# Shaping a minibinder for a Pseudomonas abasic site processing protein

The target, an abasic site processing protein from Pseudomonas: MDGHFVQHEGMAAFIAALNPKGEVPAGYQSQSLRPLNVAPAKCAQVLHGCEDGLHIDAVRWGWAPFGARGKQPDSMQMPVETVSTQTDFRLLWPNGRAVVPSDGWYEWVDDAHAPHTPHLYFMRLRSRQPMFFAALAHVQRGVAPRQGGGFVILTTADDTRTTRLHRRRPLVLAPNHANEWLDPMLSPRRAEEIARHHSLPCADFEWFKVNLALDNTASQLPRSA

The starting binder, 63 residues long: MTMIEELEEVTDLFIDFLKMSILRKEKTGESDEEFIEDIKKQLDLFIELVENVFKLHEEEKKQ

Structure prediction before any mutation:
């Protein structure tokens, strides 16, 4: 993913898609912002499991190693295959699992016939249902989102370009696996199994070229150009 | 953020993990041996994070 996603349908729709009979998460607000373009370092609504149940918090998209915050570039994404090599994420794995609900994400795609004029594509589920990105987050209560905490989206291999393997895409979970992922009682080994083996397959996605500027002035979800 | 503030954040994460590990043992019936091994792994990670905080702040002072 190229550092932009959509969180526009709204948390009510996302929660209903995740668990239609479940309790409303703590921190739910009916008038939350519904951005058409979440960019790096911006806040998004994040679902995470606590002792007292499921919570929603506004969390900054980005993570830097402890000691380096504000001094080195944030990571926005983390390959699921390399999480175990990063100490911060090893500590977050048992208790920092989160889900970022989304309508879809943007991708800049190079054309072999026009390599200096990439086209913007929007990626979504063929079902038109919400996506649930697997993430790792540190949420600090009582601290403004930009001052503390952060999240990184886990990524997996993407081979949607026919025979080419090259791109990373968000690790997208079906609702049942997203609910397991959010369970703070879930074993770290089961969480690893979900992350490595239960991402939605490429066949569940569709994409189309869009003709828009990536900013927050748009008022509608992307449509085919 | 100061080095002390970073150490407090890392410490809070570790304490939260310990609390959740205890709750998990109670709820799942995890064996004592599995629980102790899990705590040892988390303590090693905590020590590594503390060392990283000091290392990164030392590198900053040299710049």
């Amino acid at each position: 993913m190229d550092g932009h996603f959509v969180q526009h349908e709204g948390m009510a729709a996302f929660i209903a898609a995740l668990n239609p009979k479940g309790e409303v998460p703590a921190g739910y607000q009916s008038q939350s912002l519904r951005p058409l373009n979440v960019a790096p370092a911006k806040c998004a609504q994040v679902l995470h499991g606590c002792e007292d149940g499921l919570h929603i918090d506004a969390v900054r998209w980005g993570w830097a190693p402890f000691g380096a915050r504000g001094k080195q570039p944030d990571s926005m994404q983390m390959p699921v295959e390399t999480v175990s090599t990063q100490t911060d994420f090893r500590l977050l794995w048992p208790n920092g699992r989160a889900v970022v609900p989304s309508d879809g994400w943007y991708e800049w795609v190079d054309d072999a016939h026009a390599p200096h004029t990439p086209h913007l594509y929007f990626m979504r589920l063929r079902s038109r249902q919400p996506m649930f990105f697997a993430a790792l987050a540190h949420v600090q209560r009582g601290v403004a989102p930009r001052q503390g905490g952060g999240f990184v989206i886990l990524t997996t291999a993407d081979d949607t370009r026919t025979t080419r393997l090259h791109r990373r895409r968000p690790l997208v979970l079906a609702p049942n696996h997203a609910n397991e992922w959010l369970d703070p009682m879930l074993s770290p080994r089961r969480a690893e199994e979900i992350a490595r083996h239960h991402s939605l397959p490429c066949a569940d996605f569709e994409w189309f070229k869009v003709n828009l500027a990536l900013d927050n002035t748009a008022s509608q979800l992307p449509r085919s150009a | 953020m100061t080095m002390i503030e970073e150490l407090e954040e890392v410490t809070d994460l570790f304490i939260d993990f310990l609390k959740m590990s205890i709750l998990r043992k109670e709820k799942t019936g995890e064996s004592d041996e599995e629980f102790i091994e899990d705590i040892k792994k988390q303590l090693d990670l905590f020590i590594e994070l503390v060392e990283n905080v000091f290392k990164l702040h030392e590198e900053e002072k040299k710049q």

The target site has a hydrophobic centre at F66, L91 and L92, bordered by polar T87, D88, N95 and H138 and positively charged R69, K71 and R90. The binder's first helix runs from the target's G67 loop to P184 and M185, while its second lies across T87 to L91.

All structures and binding effects here are computed, not measured. Each step edits the binder, starting from the best design so far.

## Step 1: L23K

Q: Does L23K weaken or strengthen association with the target?

A: Neither, by prediction. On the first helix, lysine keeps leucine's packing against target E51 and M185 and adds a salt bridge to E51. The cost of taking both charges out of water may cancel the benefit. Leucine stays.

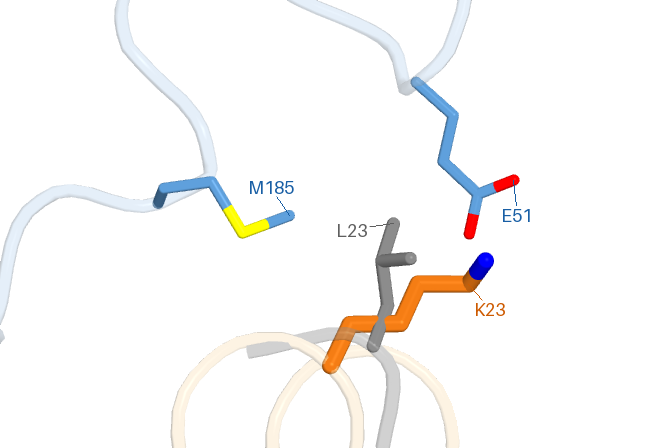
L23K is shown with the old side chain in gray, the new one in orange, and target E51 and M185 in blue. Here and below, any dashes link polar atoms that lie close in one sampled model; the description keeps to bonds found in a majority of the models.

## Step 2: K41Y

Q: Is binding lost with K41Y?

A: No, predicted binding improves. The lysine, on the second helix, has no lasting target contact, whereas tyrosine grazes target R90. So light a touch explains little, though removing a positive charge near that arginine may help. K41Y carries forward.

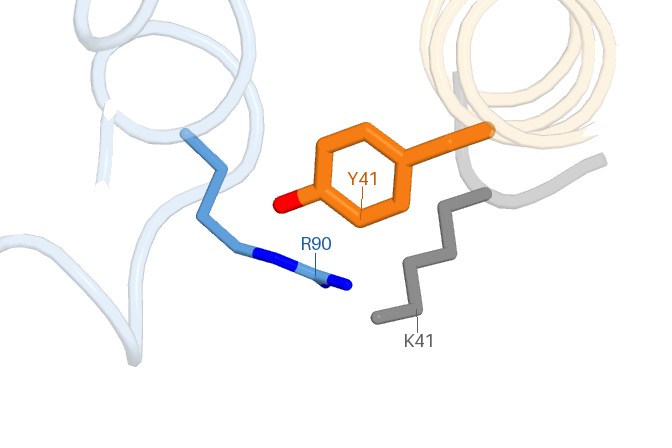
K41Y is shown with target R90.

## Step 3: E48D

Q: Does E48D raise, lower or preserve binding?

A: It lowers predicted binding sharply. From the second helix, glutamate rests against target T87 and hydrogen-bonds to it. Aspartate keeps the charge but is one carbon shorter, so reach may matter, although this variant cannot be placed reliably on the target. Glutamate stays.

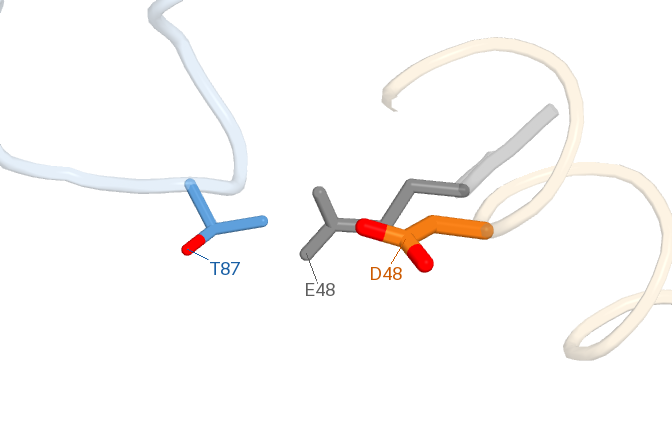
E48D is shown with target T87.

## Step 4: E6D and Y41N

Q: Do E6D and Y41N make a poorer binder than the best design so far?

A: Yes, a poorer one is predicted. On the first helix, D6 keeps a hydrogen bond to the backbone of target G67, loses one to that of R69, and switches its salt bridge from K71 to R69. Binder N41 gives up the light contact with target R90. Either edit could be responsible, and the pair is dropped.

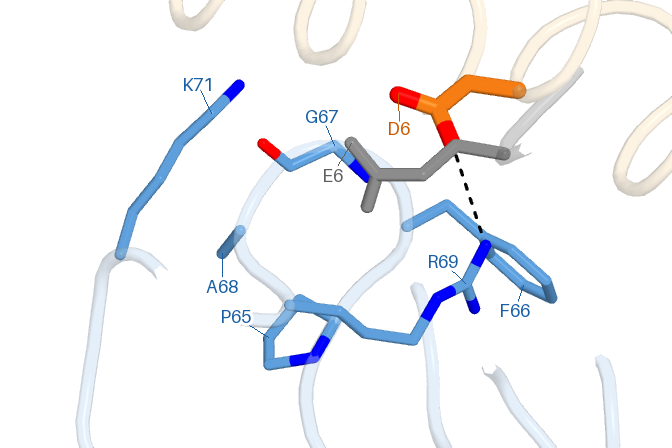
E6D is shown with target G67, R69 and K71.

## Step 5: L45A

Q: Does L45A hurt or help binding?

A: It is predicted to help. Leucine on the second helix presses against target T87, R90 and L91, and alanine still meets the last two. Binder F14 now reaches target L91, and binder S21 hydrogen-bonds to target N95, so less bulk may let the helices settle more closely. L45A joins K41Y.

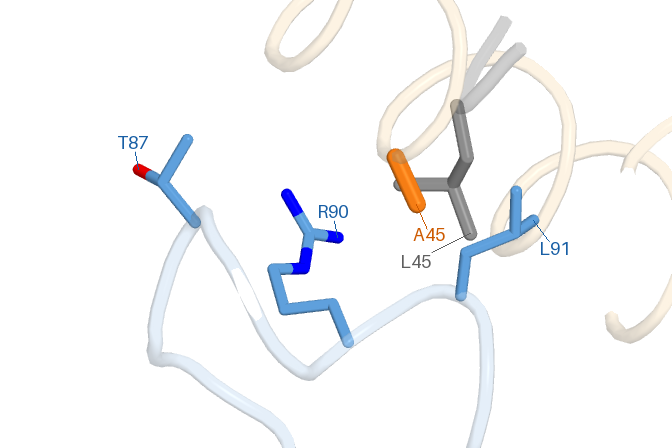
L45A is shown with target T87, R90 and L91.

## Step 6: F17N and F54I

Q: Would you expect F17N with F54I to improve, impair or maintain binding?

A: The pair likely maintains it, by computation. On the first helix, F17 lies against target L91, L92, N95 and G96. Asparagine instead hydrogen-bonds to N95 and the L91 backbone, perhaps an even trade. Binder position 54 makes no steady target contact either way. Neither edit is kept.

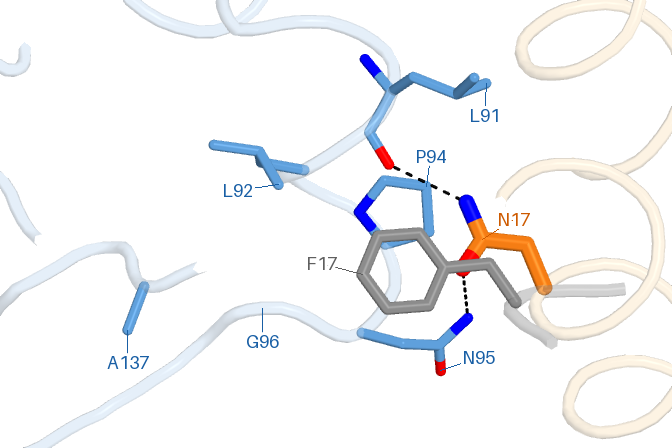
F17N is shown with target L91, L92, N95 and G96.

## Step 7: L13K and E48Y

Q: Do L13K and E48Y together weaken or strengthen the association?

A: They greatly weaken the modelled association. On the first helix, K13 keeps leucine's target neighbours F66, L91 and H138 and bonds to the V139 backbone, but brings a charge into greasy surroundings. Binder Y48 hydrogen-bonds to target T87 and D88 but forfeits glutamate's salt bridge to R90. Both costs are plausible, and both edits are discarded.

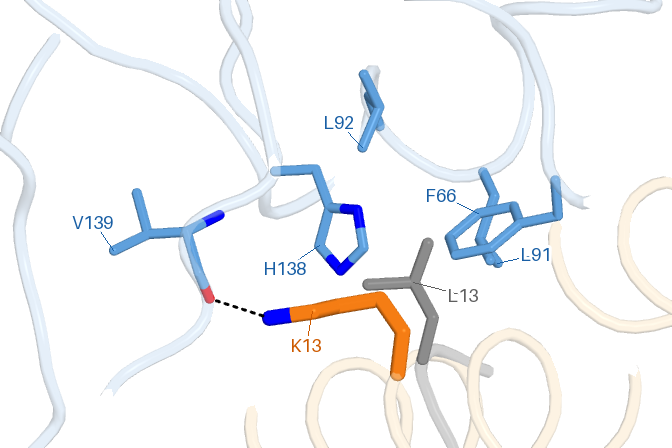
L13K is shown with target F66, L91, H138 and V139.

## Step 8: E9L and F17E

Q: Is binding lost with E9L and F17E?

A: Yes, predicted binding declines steeply. On the first helix, L9 touches target F66 and Q140 but cannot keep glutamate's salt bridge to R69. Binder E17 hydrogen-bonds to target N95, loses the ring's contacts with L92 and G96, and sets a charge against L91. Burying that charge may be costly, though its effect is not isolated. Neither edit stays.

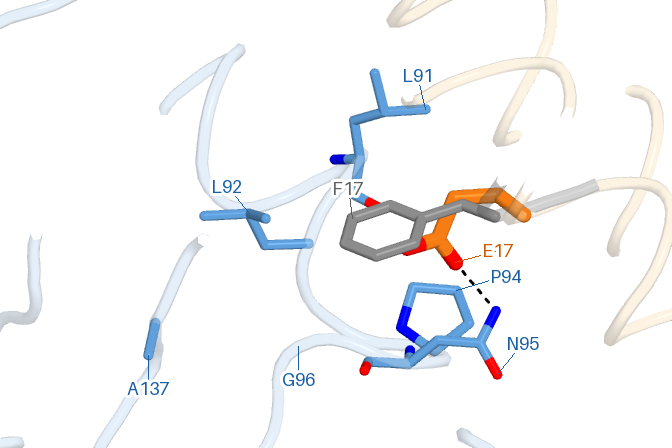
F17E is shown with target L91, L92, N95 and G96.

## Step 9: E6D

Q: Does E6D alone raise, lower or preserve binding?

A: It preserves predicted binding. Aspartate loses the hydrogen bond to the backbone of target G67 and only brushes F66 and G67, so that bond seems dispensable. This points to Y41N as the likelier cause in step 4, although the background now includes A45. The best design so far keeps E6.

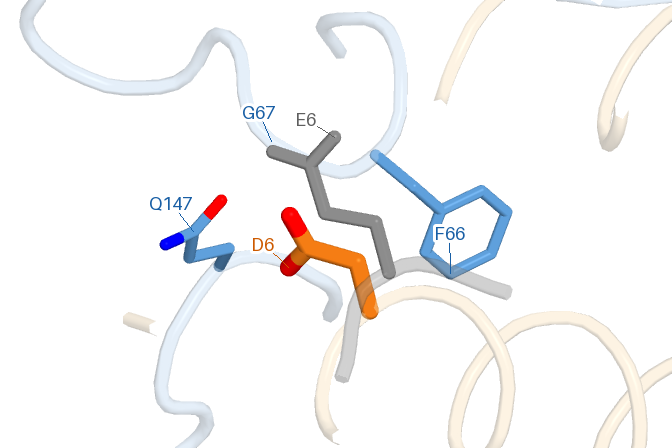
E6D is shown with target F66, G67 and Q147.

## Step 10: M20E

Q: Is the M20E variant a poorer binder than the best design so far?

A: Yes, far poorer by prediction. Methionine on the first helix spans target N95 and P184, while glutamate touches only N95. Binder D44 and N52 also lose their respective links to target R90 and D88. This spot appears to prefer a flexible nonpolar chain to a charge, and methionine stays.

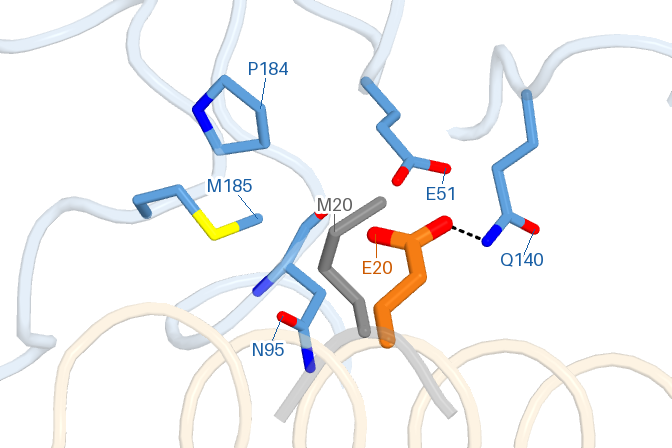
M20E is shown with target E51, N95 and P184.

## Step 11: M1E

Q: Does M1E hurt or help binding?

A: It hurts computed binding. The terminal methionine only skims target R69, and glutamate finds no steady partner. Farther along, binder F17 loses packing against target L91, L92 and N95 while gaining P94. The local contacts do not explain this result. The edit is dropped.

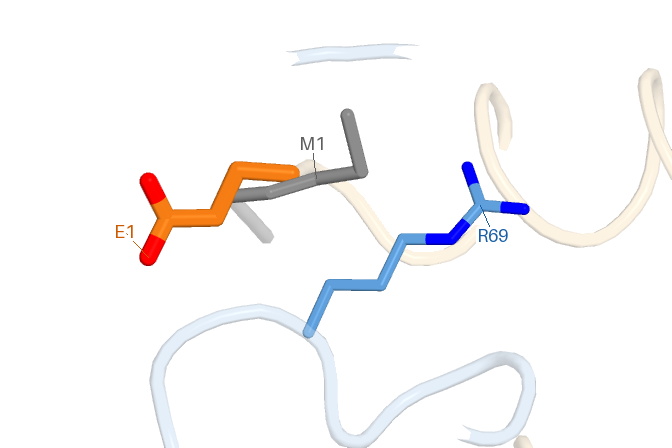
M1E is shown with target R69.

## Step 12: R24K and A45Y

Q: Would you expect R24K with A45Y to improve, impair or maintain binding?

A: The pair is expected to impair it severely, and no dependable bound structure emerges. On the first helix, R24 hydrogen-bonds to target N95 and the P184 backbone, a bridge that lysine may struggle to make. Tyrosine may also crowd target R90 and L91, where alanine fits. The causes cannot be separated, and neither edit is kept.

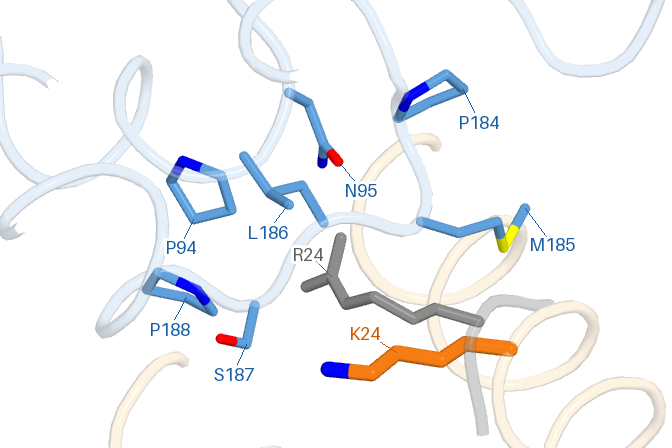
R24K is shown with target N95, P184, M185 and P188.

## Step 13: E30R and E60R

Q: Do E30R and E60R weaken or strengthen the association?

A: They weaken it in the model. Binder loop position 30 merely trades a faint contact with target P188 for one with M185. On the second helix, R60 still meets target K71, but like charges replace a salt bridge, which may contribute to the decline. Both glutamates stay.

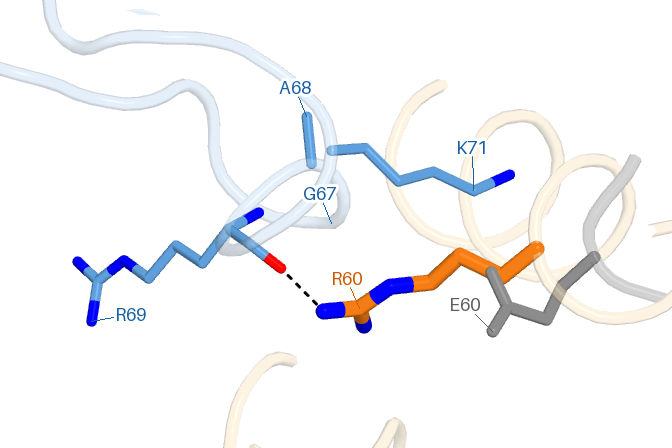
E60R is shown with target R69 and K71.

## Step 14: R24D and L49G

Q: Is binding lost with R24D and L49G?

A: Yes, predicted binding falls a long way, and the binder's placement becomes uncertain. Aspartate is probably too short to copy arginine's bonds to target N95 and P184. Glycine removes the side chain that covers target F66, T87 and L91, and may loosen the second helix. Either could do the damage, and both are dropped.

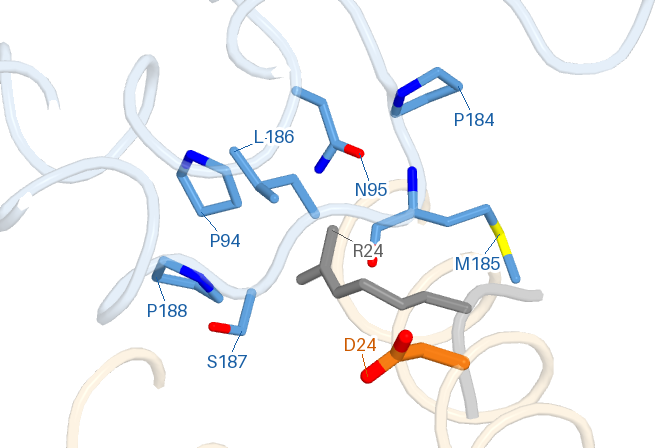
R24D is shown with target N95, P184, M185 and P188.

## Step 15: E9Y and L49F

Q: Do E9Y and L49F raise, lower or preserve binding?

A: They raise predicted binding. Binder Y9 exchanges contact with target F66 and the R69 salt bridge for packing against W63 and R146. Binder F49 keeps target F66 and L91 and swaps T87 for P65. Broader aromatic surfaces may help, though neither edit can take sole credit. Both carry forward.

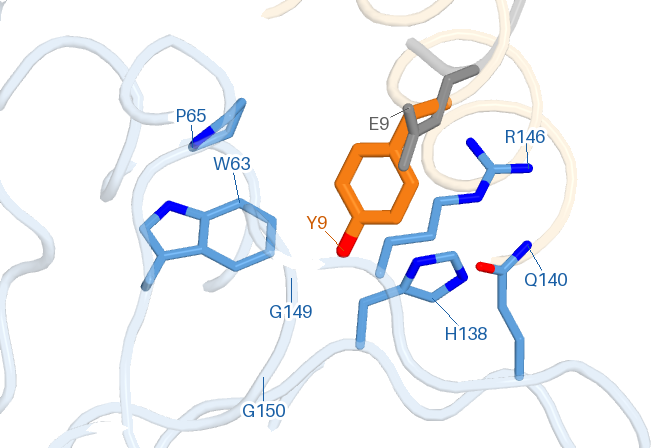
E9Y is shown with target W63, H138 and R146.

## Step 16: E6D and F49T

Q: Do E6D and F49T make a poorer binder than the best design so far?

A: No, a better one is predicted. Binder D6 retains the salt bridge to target R69, with packing shifted from P65 and R69 to F66. Binder T49 leaves target P65 and F66, keeps L91 and hydrogen-bonds to D88. Meanwhile, binder Y9 gains hydrogen bonds to target W63 and H138, so the smaller side chains may together allow a better fit. Both are kept.

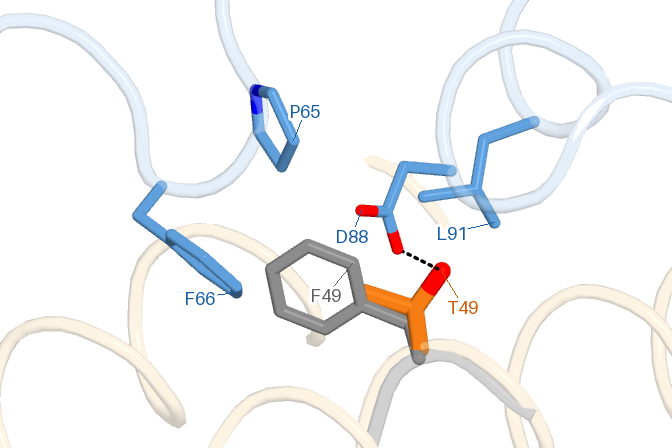
F49T is shown with target P65, F66, D88 and L91.

## What this target wants

The best design overall comes from step 16: MTMIEDLEYVTDLFIDFLKMSILRKEKTGESDEEFIEDIKYQLDAFIETVENVFKLHEEEKKQ

It carries E6D, E9Y, K41Y, L45A and L49T. Its interface is modelled with confidence, and it is predicted to bind far better than the start.

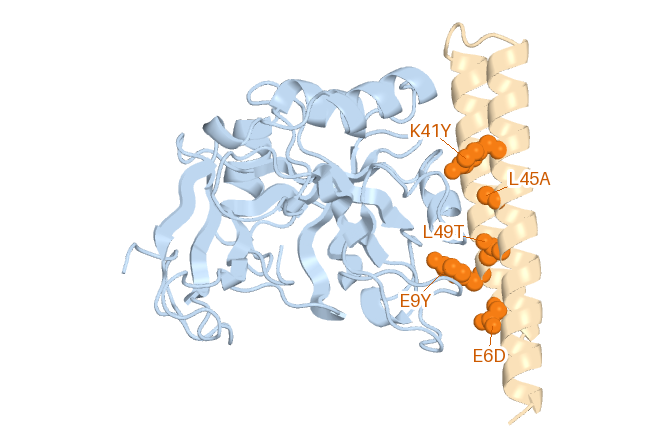
The final complex shows the target in pale blue and the binder in pale orange, with the side chains changed from the start as orange spheres.

On the binder's first helix, the predictions favor nonpolar L13 against target L91, M20 against target P184, and R24 bridging target N95 and P184. Tyrosine at 9 offers both packing and hydrogen bonds. Position 17 accepts phenylalanine or neutral asparagine, and position 6 takes either acidic residue.

On the second helix, they favor tyrosine at 41 and a small side chain at 45, both beside target R90, with glutamates at 48 and 60 reaching target T87 and K71 respectively. Position 49 accommodates leucine, phenylalanine or threonine, all of which touch target L91.

The predictions argue against shortening binder E48 or putting glutamate at 1 or 20. Less certainly, because these edits come in pairs, they also disfavor charges at 13 or 17, replacing R24, bulk at 45, tyrosine at 48, glycine at 49, and a positive charge facing target K71.